Biochemist: Which surface does the binder cover? The target is the putative catalytic core of a MazG NTP pyrophosphohydrolase from Streptomycetaceae.

Target: MDTLWDDIEKLSAVCRAAGAHLPDEELKSLQVGKVAEEAGEAMHALHGLKGLTTCGDDHAWPEVQNDLVGAVVAALLAMHYIDPTGARATFEEIFHRRTRRGREAAVA

Starting minibinder: SDDYEPEEIFKLPFEEQIKILAKKMGVSEEIAEKVLKKADPYDIAMVLMGDDGAERRKKRVVRRVLR

Here is the predicted structure of the unmutated complex.
């Protein structure tokens, strides 16, 4: 996953440039809100898949997965925007705490 | 994409940014201007970075700025 943050940083640079005219607090709020919007796309794909149409293959499980990754990207970008130099460390610390990093480290 | 780094596009005069975005999105300059002024910077960035699969995002972005 180390290359993941390189890709996030590149995308974040473009996003910061696009939003440079906005106050920093407004940009932070917009980026956080985007996570909910991207997750909503996954919910729309799921609803289409659950068979209100005979063309449910247009809304197959791979489409749901694609939208879920979109939500993950939005979340990582939001974290990077909030703290560009510390987002990776913050993510890893919280992720390991939530997924019980200590137990995995002991097993490895 | 062009020789421009996507980040560099935003250093150009605003009218040039409009022209570039209109071309990338396949929309009028009037709509591109609204996107630059009103759209979420995240969506603008994703449109500029991604050639593949941008059609759903483009439609959502345009609808939102026209409301």

Structural biologist: A mostly helical face, with a nonpolar patch around target L11, V14, A18 and L77, and a charged stretch including K34, E37, E38 and E41. All structures and binding effects here are computed predictions, not measurements.

Biochemist: With the starting design as our template, does P6Y/M49F/R56F gain or lose affinity?

Structural biologist: It loses predicted affinity. Y6 still touches target V14 and F49 adds K10, but F56, in helix 5, gives up salt bridges to target E41, E63 and D67. That may be the cost, though the mutations aren't separated.

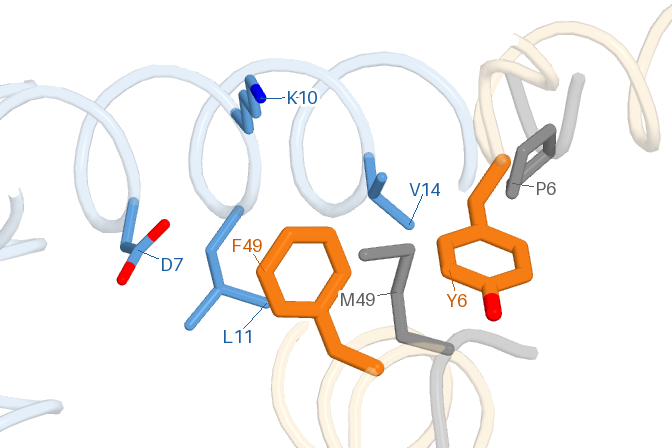
M49F and P6Y near target K10, L11 and V14, with old side chains gray, new ones orange and target residues blue. Throughout, dashed lines are the polar contacts of just the one model drawn; the description keeps to bonds found in a majority of the models.

Biochemist: Which way does P41V/M46Y shift affinity?

Structural biologist: Downward, in the model. Both lie in helix 4. Y46 keeps target L11, but where proline meets target A18, G19, L22 and L27, valine reaches only A18, suggesting a poorer fit.

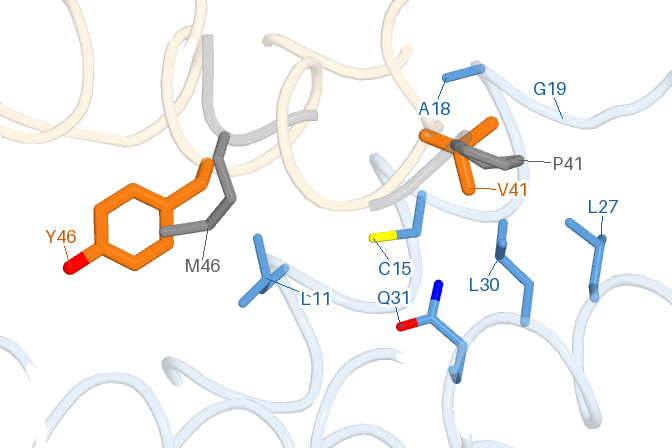
P41V and M46Y with target L11, A18, G19 and L27.

Biochemist: Would E7P/P41I make the binder better?

Structural biologist: Probably not; it looks worse. P7, in helix 1, adds target V14, while I41 trades L22 for C15. As with P41V, binder I44 loses target A18, so proline's shape may help seat helix 4.

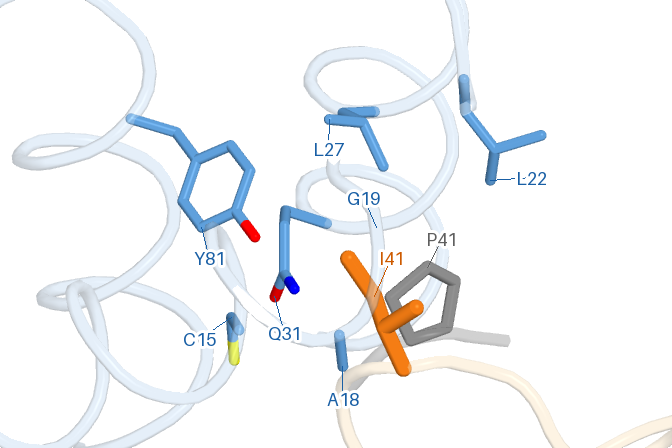
P41I with target C15, A18, G19, L22 and L27.

Biochemist: Can D43T out-bind the template?

Structural biologist: No, it is predicted to fall short. The helix 4 salt bridge to target K34 becomes a hydrogen bond. Escaping the like charges of target E37 and E38 apparently doesn't compensate, nor does a new bridge from binder D40 to K34.

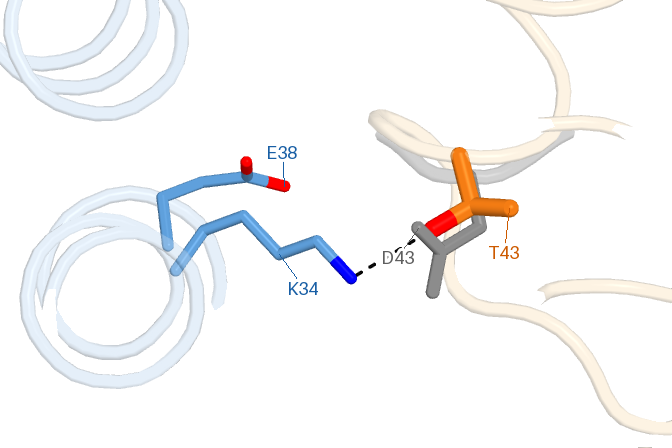
D43T with target K34 and E38.

Biochemist: Does A45F gain or lose affinity?

Structural biologist: Computed affinity falls. In helix 4, alanine rests against target V14 and C15. Phenylalanine also reaches L11, but binder I44 and M49 lose their contacts, as though the rigid ring props them away.

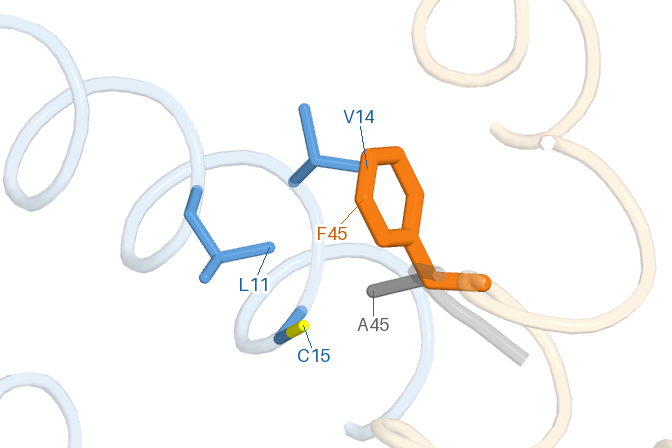
A45F with target L11, V14 and C15.

Biochemist: Where does E7L/P41E/Y42W move affinity?

Structural biologist: Sharply downward, by prediction, with no reliable binding arrangement to inspect. A charge at P41's nonpolar site could hurt, as could a larger ring where Y42 meets target K34, A74 and L77.

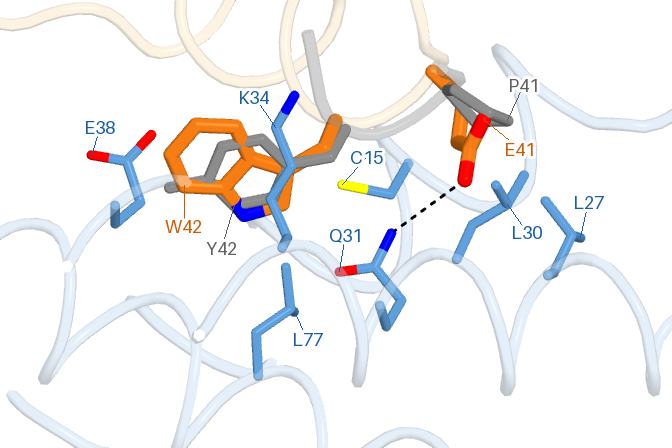
Y42W and P41E with target L27, K34 and L77.

Biochemist: Would P6K/Y42K/R60Y be an improvement?

Structural biologist: Probably not; it is modelled as worse. K6 keeps target V14, and K42 bridges to E38 but brings charge beside A74 and L77. In helix 5, Y60 exchanges salt bridges with target E38 and E41 for a hydrogen bond to E37. Either change could be costly.

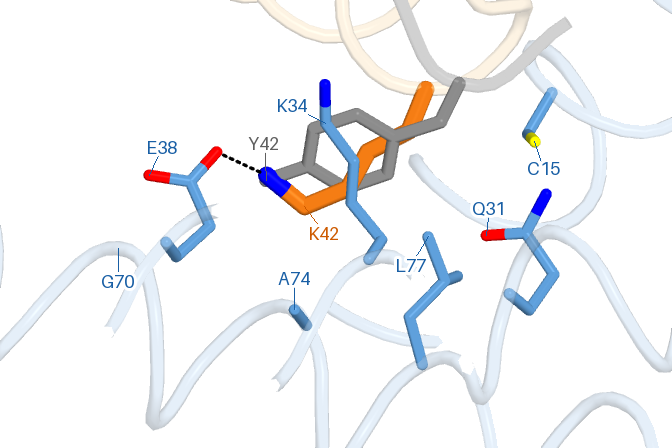
Y42K with target K34, E38, A74 and L77.

Biochemist: Can Y42Q/A45M out-bind the template?

Structural biologist: No, the prediction is about a tie. Q42 keeps tyrosine's partners, adds target C15 and hydrogen-bonds to Q31. M45 reaches target L11 as binder M46 loses it. Flexible methionine may fit where a ring struggles, or the mutations may offset each other.

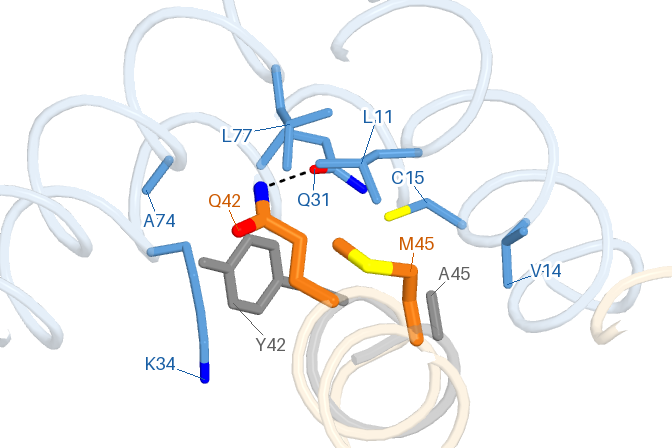
Y42Q and A45M with target L11, V14, Q31 and K34.

Biochemist: Does E7D/R60P gain or lose affinity?

Structural biologist: It is expected to lose. D7 moves from target A13 to V14. P60 forfeits the bridges to target E38 and E41 and may distort helix 5, making it the likelier cause.

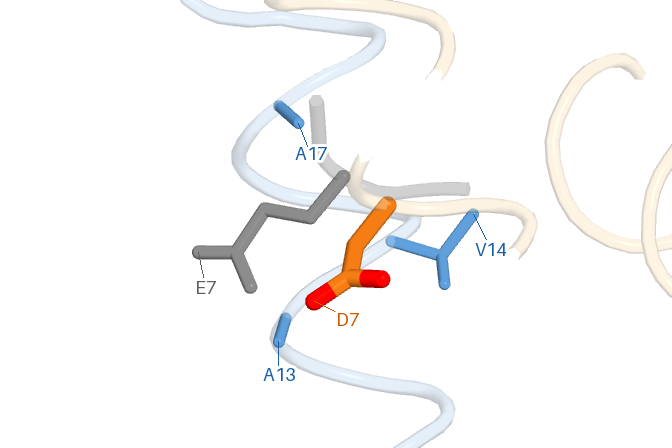
E7D with target A13, V14 and A17.

Biochemist: In which direction does I9V/Y42F shift affinity?

Structural biologist: Upward, by prediction, and this mutant becomes the template. V9, like I9, has no lasting target contact. F42 retains target K34, A74 and L77 and adds E38. Shedding the hydroxyl plausibly suits this partly nonpolar site, though I9V may contribute.

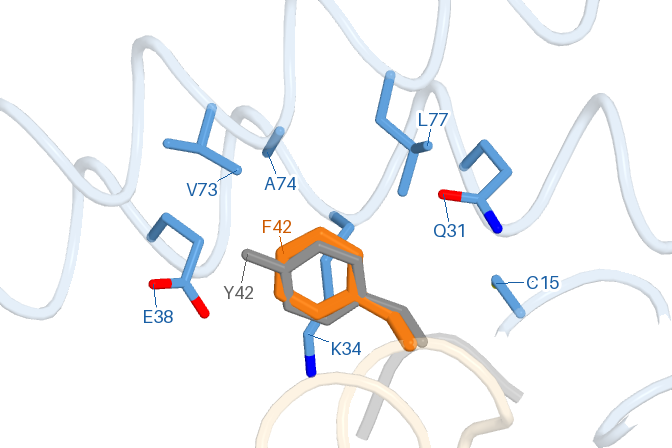
Y42F with target K34, E38, A74 and L77.

Biochemist: Would A45L/R56K/R57K improve on that?

Structural biologist: Probably not; it looks far worse, and the model cannot place it with certainty. Leucine might crowd target V14 and C15. The lysines keep their charge but may not reproduce R56's bridges to target E63 and D67, or R57's to E38.

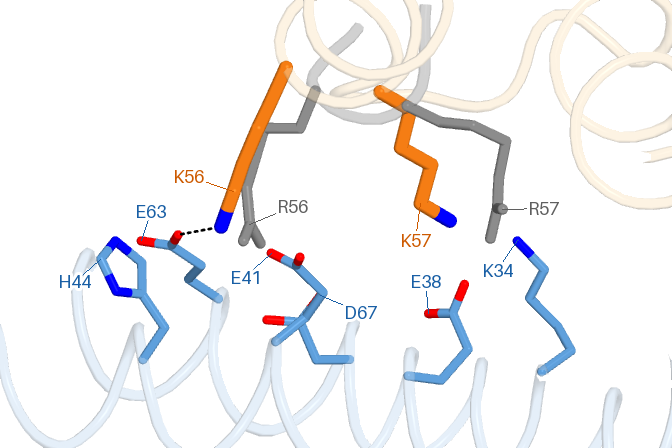
R56K and R57K with target E38, E63 and D67.

Biochemist: Can V47I out-bind the template?

Structural biologist: Yes, it is predicted to, and it is carried forward. Neither side chain at this helix 4 position steadily touches the target, so contacts don't explain the gain.

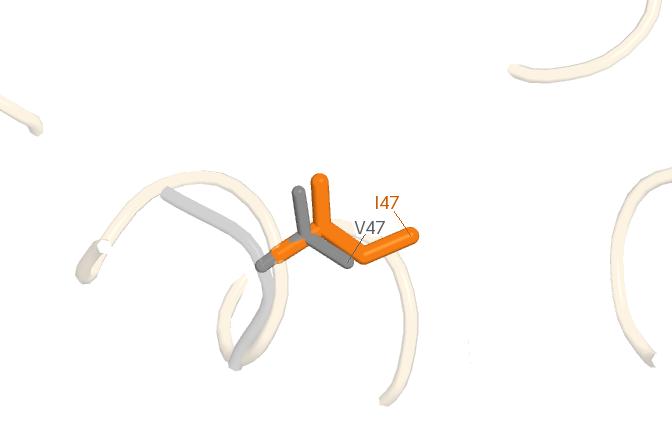
V47I, with no target residue close enough to draw.

Biochemist: Does E7I/M46I/G50A gain or lose affinity?

Structural biologist: It gains in the model, and all three mutations join the template. I7 keeps target A13 and V14, I46 keeps L11, and A50, in a loop, stays clear of the target. Isoleucine may suit that nonpolar patch better than glutamate, but no mutation can be credited alone.

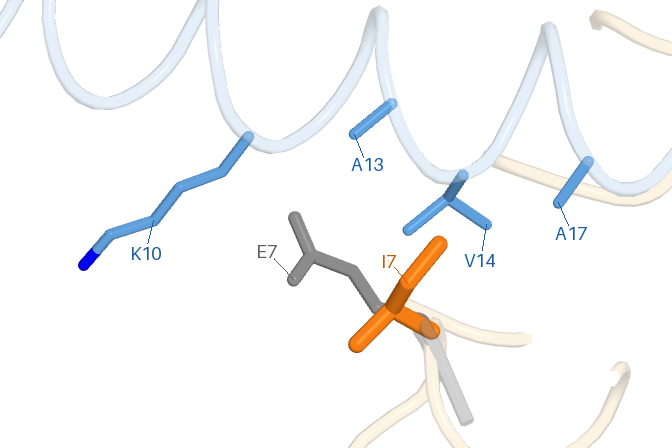
E7I with target A13 and V14.

Biochemist: Which way does F10W/K37N/D43E move affinity?

Structural biologist: Downward; it likely drops. W10 keeps target A17 and A18, N37 loses a faint contact with H21, and E43 still bridges to K34. Binder F42 loses target V73, but these modest differences don't identify a cause.

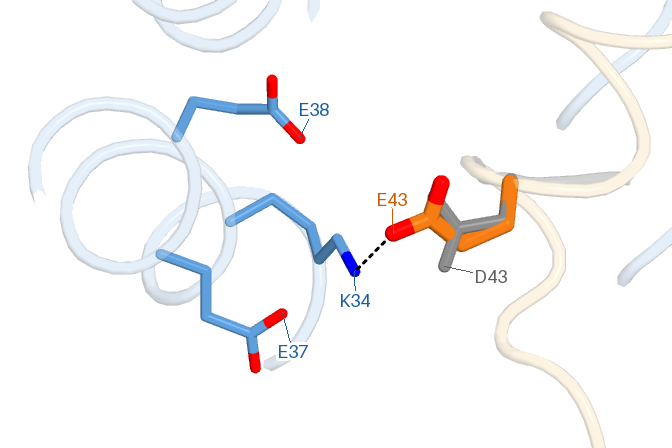
D43E with target K34, E37 and E38.

Biochemist: Would A45L alone make the binder better?

Structural biologist: Probably not; it looks far worse. Leucine leaves target V14 and C15 for L11, and the binder shifts, with P6 and I7 both losing V14. I infer that this site accommodates a branched side chain poorly.

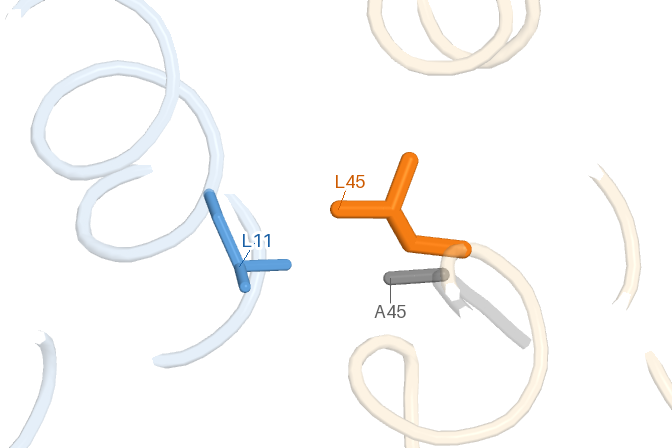
A45L with target L11, the old binder laid onto the new pose.

Biochemist: Can I7F/A45F/I46P out-bind the template?

Structural biologist: No, it is predicted to fall far short, with no trustworthy placement. F7 adds bulk at the position facing target A13 and V14, A45F is already unfavorable alone, and proline could disrupt helix 4 where I46 meets target L11.

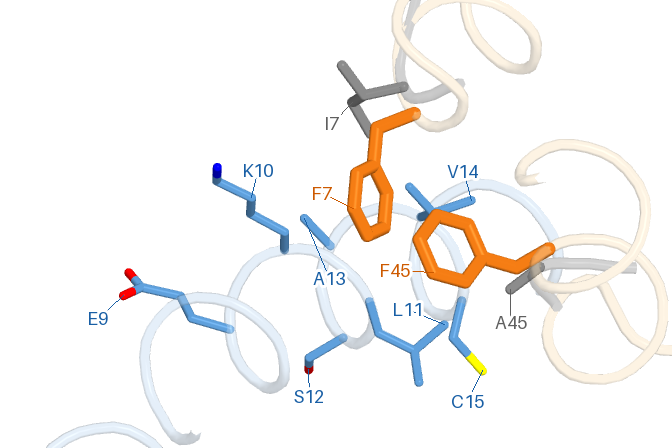
I7F and A45F near target A13, V14 and C15, the mutant laid onto the earlier design's pose.

Biochemist: Which design is best overall?

Structural biologist: The one carrying E7I/I9V/Y42F/M46I/V47I/G50A, predicted to bind far better than the start, with a confidently modelled interface.

Final design: SDDYEPIEVFKLPFEEQIKILAKKMGVSEEIAEKVLKKADPFDIAIILMADDGAERRKKRVVRRVLR

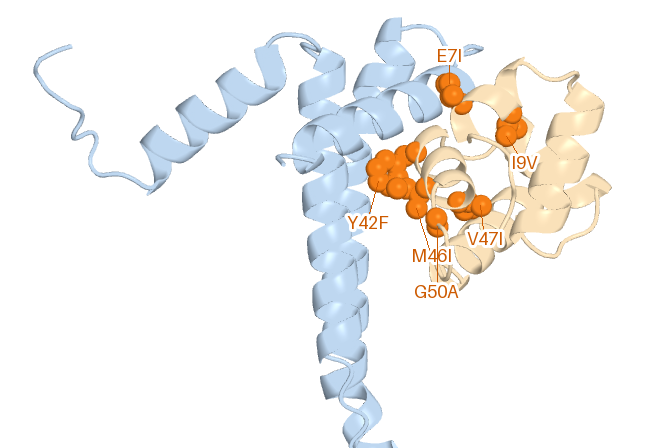
The final complex, target pale blue and binder pale orange, with side chains that differ from the start as orange spheres.

Biochemist: So what does this target want from a binder?

Structural biologist: The predictions favor nonpolar side chains over its patch: binder I7 against target A13 and V14, F10 against A17 and A18, P41 against A18 through L27, F42 against V73, A74 and L77, and I46 and M49 against L11. Small A45 suits target V14 and C15. On the charged stretch, they favor D43 opposite target K34, and arginines at binder 56, 57, 60 and 64 facing the acidic residues.

They argue against leucine or phenylalanine at 45 and threonine at 43. Less certainly, since those mutations come in combinations, they discourage replacing P41 or the arginines, or putting proline within helices 4 and 5.